An exposed phenylalanine on a helix, with a leucine one turn away, marks the site where a nanobody (VHH) meets its target, an SCP domain-containing protein from Actinomycetes. All structures and binding effects described here are computed predictions, and none is an experimental finding.

Target sequence: MENKVVSLVNVERARRGLGRLRIDERLRRSARGHSEDMAERDYFAHQGPRGLSPFERMLAAGVEEPAGENIACGQDTPAQVVHAWMQSVPHRRNILHKDFGTIGVGLYVHAGIPWWTQNFGY

Starting nanobody: EVQLVESGGGLVQPGRSLTLSCAASGFSISSYPMGWYRQAPGKQRELVAAIGKRGTYYADSVKGRFTISRDNAKNSIYLQMNSLRPEDTALYYCAAFKRIRGGLEIYWGQGTQVTVSS

Predicted complex (target, then binder):
């Protein structure tokens, strides 16, 4: 499911003449950790009560040039979550950012509810 | 030998601007991500802004009002704070980020106080 999200993101980018984003496993680890933290601690934000900022999380995972983050909760499929992000200007701006080169997607399912994080790097 | 020295804090009225400076010694800031944290009384220290080689980060509470910048020639970073609010009152720390195995080590300055009050 995580890799399918990346594939769909790259379809959206290709339609607009943008380069493909490459999967970075460090970004995936950071994204999975945040999805889990949001679900386990019951919050929906880039920065939780005891959580690090996206910048700190990605640096701690070994990412050299952290760039952006999108989050979502409740979309059951890769197509649904990519569609929802593309309907939102701030989220779409990240997906279509011409300077981003790498991506990691983290899915965490808790009590049947999917939590999604999408981390980007340069 | 690593030192981070903040300056530029003070008492300002709401709606005004202030620029913080941080001079680094003992290392080159061009080699490390840098940032500004703040800690209000009774609150946890939080990352306000950060700058890497290619991009910046801002906490949502300051986005659009604060601007971080870097001057590699002066080995310094700055935080331009516009439209200041009472809730921006805090001790502001300069930070350098060093990645370590399994985590992140942060080097801190001593802090500079910013107080926003009428």

Numbering runs sequentially along each chain and follows no antibody scheme. At the start, binder residues P33, L47, A50, Y57 and F97 surround that phenylalanine, F55, while P33, F97, R99 and L104 meet the target's leucine, L59. Each step makes one mutation in the running best and is compared with it.

The first step, I100T in CDR3, leaves predicted binding essentially unchanged. Neither isoleucine nor threonine keeps a lasting contact with the target, and the starting design remains the running best.

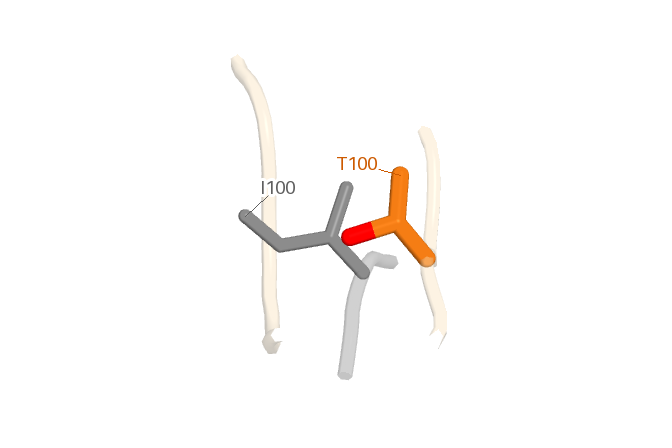
I100T, with the old side chain in gray and the new in orange; target residues, blue in other close-ups, are too distant to appear. In every panel, a dashed line is a polar contact in that particular model; a bond that most other predictions lack is treated as absent in the text.

F97H, also in CDR3, is predicted to improve binding and is carried forward. Histidine lies against target F55 and L59 just as phenylalanine does. Elsewhere, binder Q44 gains hydrogen bonds to the backbone of target G48 and P49, and the backbone of binder R45 bonds to target Q47, while binder L47 and Y57 lose touch with target E56 and S53, respectively. The smaller, more polar ring may let the framework settle against the target loop.

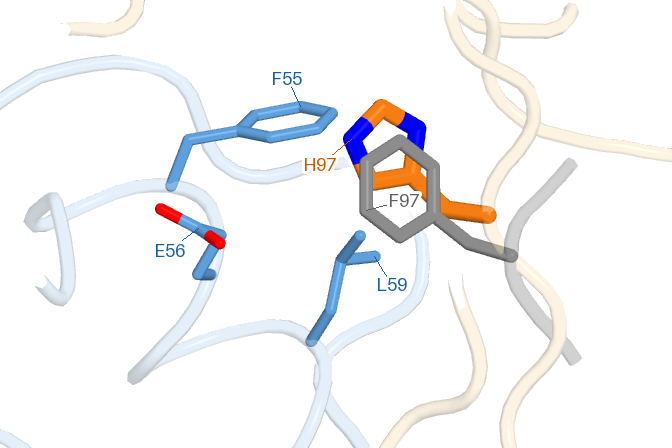
F97H beside target F55, E56 and L59.

With L104T in CDR3, the modelled interaction gets much weaker, so leucine stays. Leucine rests on target E56 and L59, whereas the shorter threonine only grazes L59. The framework hydrogen bonds to target Q47 and G48 also disappear, suggesting that lost hydrophobic reach here unsettles the wider interface.

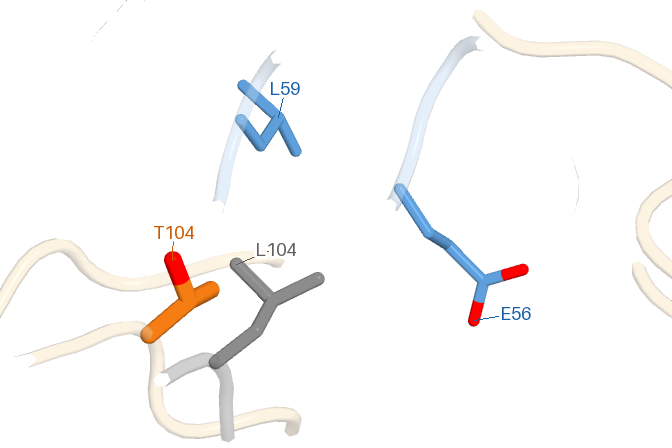
L104T with target E56 and L59.

G52S in CDR2 makes no appreciable difference to predicted binding and is not kept. Serine sits against target E65, which glycine hardly reaches, and binder R54 gains a salt bridge to that glutamate. The backbone of binder K53 loses its hydrogen bond to E65, however, so the changes may cancel.

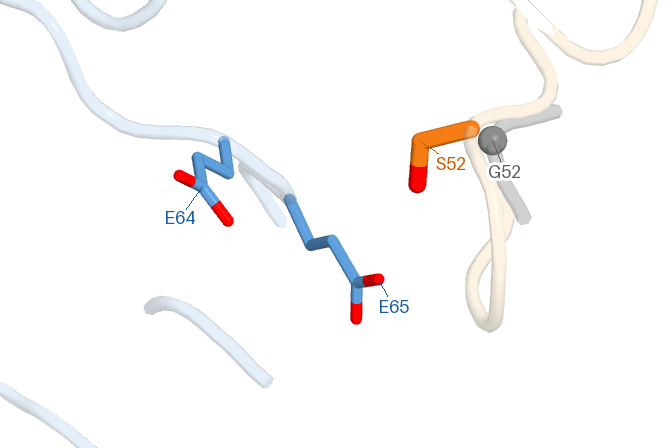
G52S near target E64 and E65.

The next step, R54Y in CDR2, is predicted to impair binding severely, and arginine is retained. In the running best, arginine only brushes target E65. The tyrosine variant cannot be placed reliably on the target, so contacts offer no explanation for the loss.

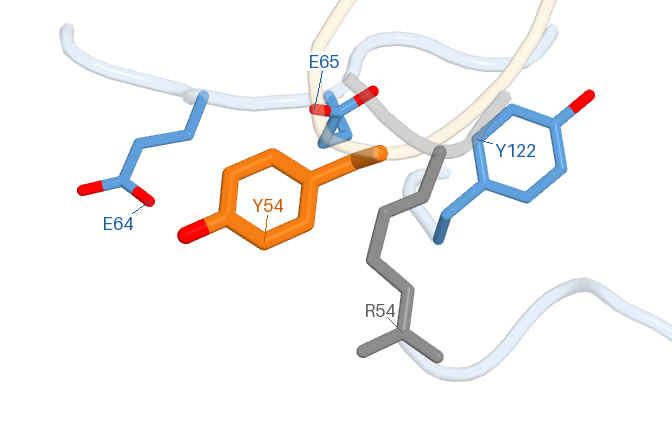
R54Y overlaid on the earlier design's pose, with target E64, E65 and Y122.

After R99V in CDR3, the modelled interaction is about as strong as before, and the running best stands. Arginine's contact with target G62 gives way to a glancing one between valine and target L59, which suggests that the G62 contact contributes little.

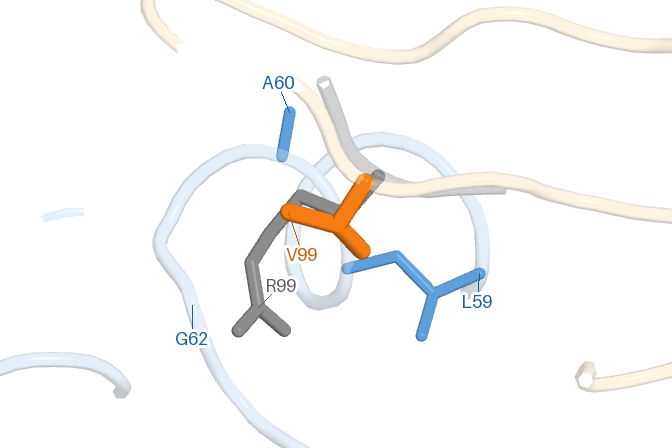
R99V alongside target L59, A60 and G62.

P33S in CDR1 weakens the modelled interaction and is discarded. Proline touches both F55 and L59 of the target, but serine keeps only L59. A small polar side chain is probably a poor substitute for the nonpolar ring on this hydrophobic patch.

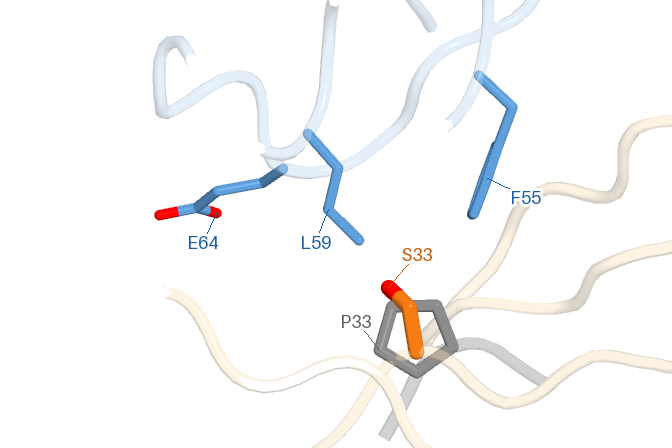
P33S with target F55, L59 and E64.

Binding is predicted to improve with I106T in CDR3, which joins the running best. Isoleucine makes marginal contact with target E56, and threonine has no persistent partner. Binder Y57 gains a contact with target P66, and binder H97 with target E56, so the benefit appears to be indirect.

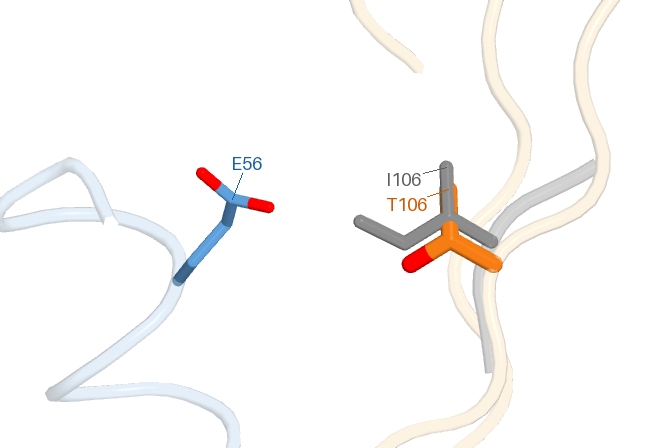
I106T and target E56.

The modelled interaction gets stronger with G52V in CDR2, and this mutation is adopted. Where glycine scarcely meets target E65, valine fits against F55, E65 and Y122. Binder R54 gains a salt bridge to E65, although binder G55 loses its backbone hydrogen bond to that residue and binder H97 leaves target E56. Serine at position 52 also brings the salt bridge, without a predicted gain, so valine's nonpolar contact with the aromatic rings is the likelier cause.

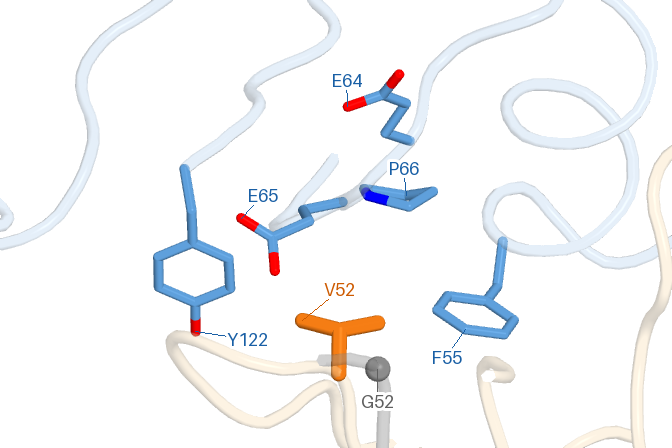
G52V among target F55, E64, E65, P66 and Y122.

L104N is predicted to impair binding and is dropped. Leucine here spans target E56, L59 and A60, and asparagine replaces that coverage with a hydrogen bond to the L59 backbone. Binder P33 also loses target L59, and binder H97 loses target F55. Together with the threonine result, this points to a need for nonpolar bulk against the helix.

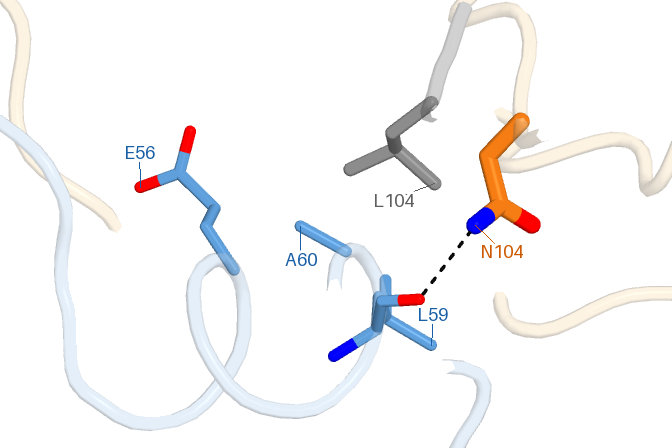
L104N beside target E56, L59 and A60.

A50V in CDR2 makes the modelled interaction far weaker, so alanine remains. Both side chains contact target F55, but with valine present, binder P33 and V52 lose that ring, and the backbone of binder T56 loses its hydrogen bond to target Y122. The branched side chain probably crowds a space sized for a methyl group.

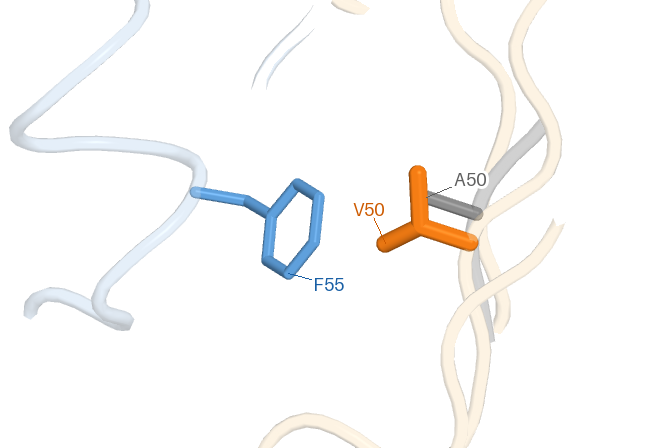
A50V next to target F55.

Predicted binding is impaired by P33L, and proline is kept. Like serine, leucine retains target L59 but loses F55. Binder H97 also parts from F55, and binder L47 from target S53; new hydrogen bonds from binder R99 to the backbone of target L59 and V63 do not compensate. Since both a polar and a larger hydrophobic replacement fall short, proline's compact, rigid shape seems to matter.

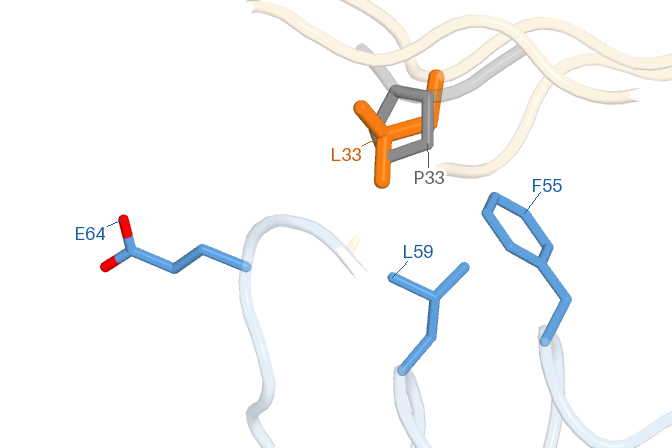
P33L with target F55, L59 and E64.

R54L has a neutral effect on predicted binding, leaving the running best as it is. Leucine preserves the contacts with target E65 and Y122, and its backbone still bonds to E65. Arginine's salt bridge to E65 and its hydrogen bond to the Y122 backbone are lost, so both appear dispensable. The contrast with tyrosine could reflect side-chain shape or the different background, since that variant lacks V52 and T106.

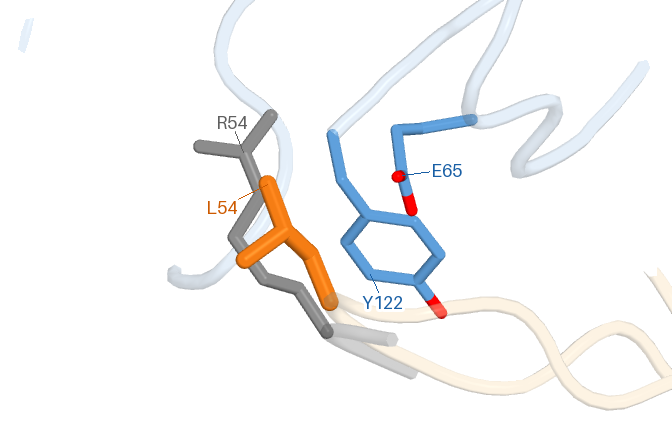
R54L near target E65 and Y122.

With Y57E in CDR2, the modelled interaction gets weaker, and the mutation is set aside. Tyrosine covers target P54, F55, A67 and G68. Glutamate keeps only A67 and adds a hydrogen bond to target Y122, apparently too little to replace a broad ring on a mostly nonpolar surface.

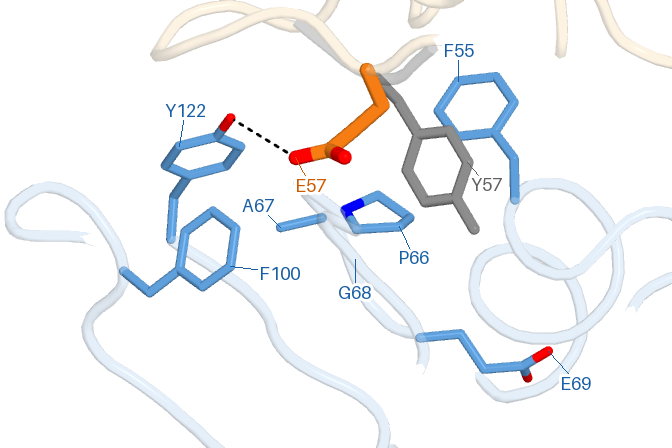
Y57E with target residues including F55, A67, G68, E69 and Y122.

Y57S is likewise predicted to impair binding, so tyrosine stays. Of tyrosine's partners on the target, serine reaches only A67, and faintly. Because serine is uncharged, the missing ring is a better shared explanation for the two results than charge.

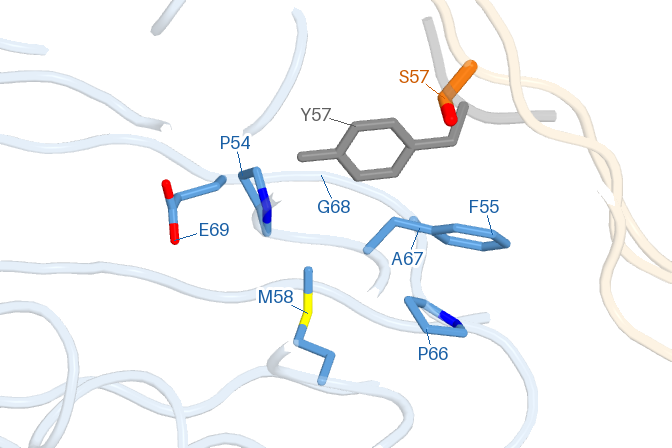
Y57S with target residues including P54, F55, A67 and G68.

H97F, which restores the starting residue, weakens the modelled interaction and is not adopted. Either ring contacts target F55 and L59. Binder Y37 gains a hydrogen bond to target E56, while binder Y57 loses target A67. The result agrees with the earlier preference for histidine, although the direct contacts do not explain it.

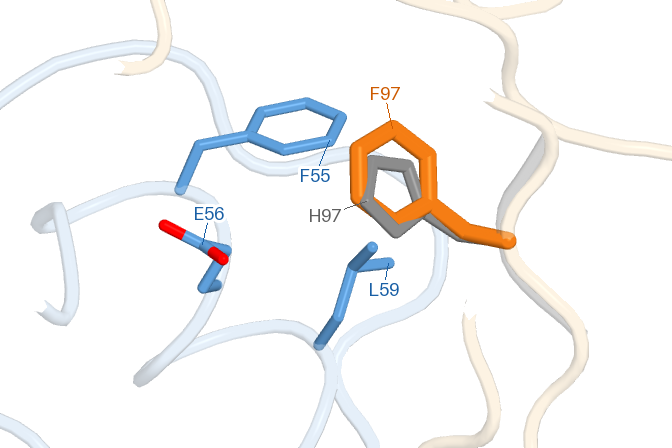
H97F beside target F55, E56 and L59.

H97L is also predicted to impair binding, and histidine is retained. Leucine touches target L59 but no longer F55. Binder Q44 loses its hydrogen bonds to target Q47 and G48, and binder Y57 loses target A67, even as binder Y37 again bonds to target E56. A small polar ring may suit this position better than either hydrophobic alternative.

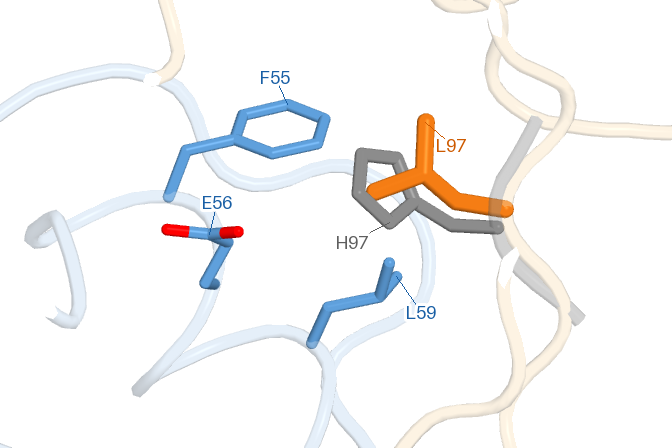
H97L alongside target F55, E56 and L59.

The best design overall carries G52V, F97H and I106T. It is predicted to bind far better than the starting nanobody, and its interface is modelled with confidence.

Final nanobody: EVQLVESGGGLVQPGRSLTLSCAASGFSISSYPMGWYRQAPGKQRELVAAIVKRGTYYADSVKGRFTISRDNAKNSIYLQMNSLRPEDTALYYCAAHKRIRGGLETYWGQGTQVTVSS

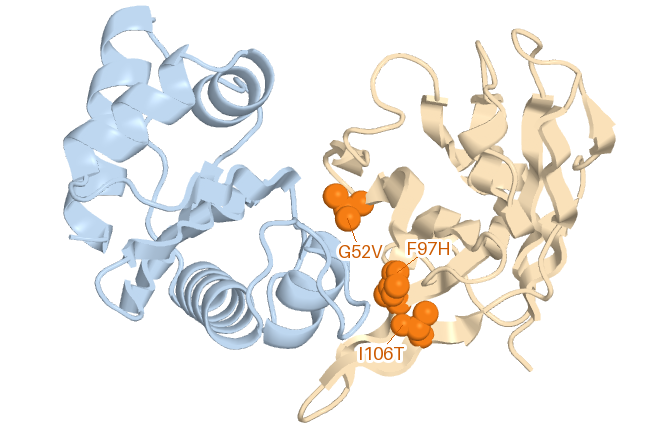
The final complex, with the target in pale blue, the binder in pale orange and the side chains that differ from the start as orange spheres.

Against this target, the predictions favor a binder that fits closely around F55 and L59. On the binder, that means compact proline at 33, small alanine at 50, histidine at 97, a broad aromatic ring at 57 and leucine at 104 to cover the helix. Valine at 52 extends the fit from target F55 to E65 and Y122. Hydrogen bonds flank this core, from binder Q44 and R45 to the target's Q47–P49 loop, and from the CDR2 backbone to target E65 and Y122.

Threonine is favored over isoleucine at binder position 106 despite making no stable contact, while leucine at 54, valine at 99 and threonine at 100 are tolerated. The predictions disfavor extra bulk at 50, serine or leucine at 33, tyrosine at 54, loss of the ring at 57, phenylalanine or leucine at 97, and polar side chains at 104. At 57 and 104, they favor keeping broad nonpolar contact over trading it for a hydrogen bond.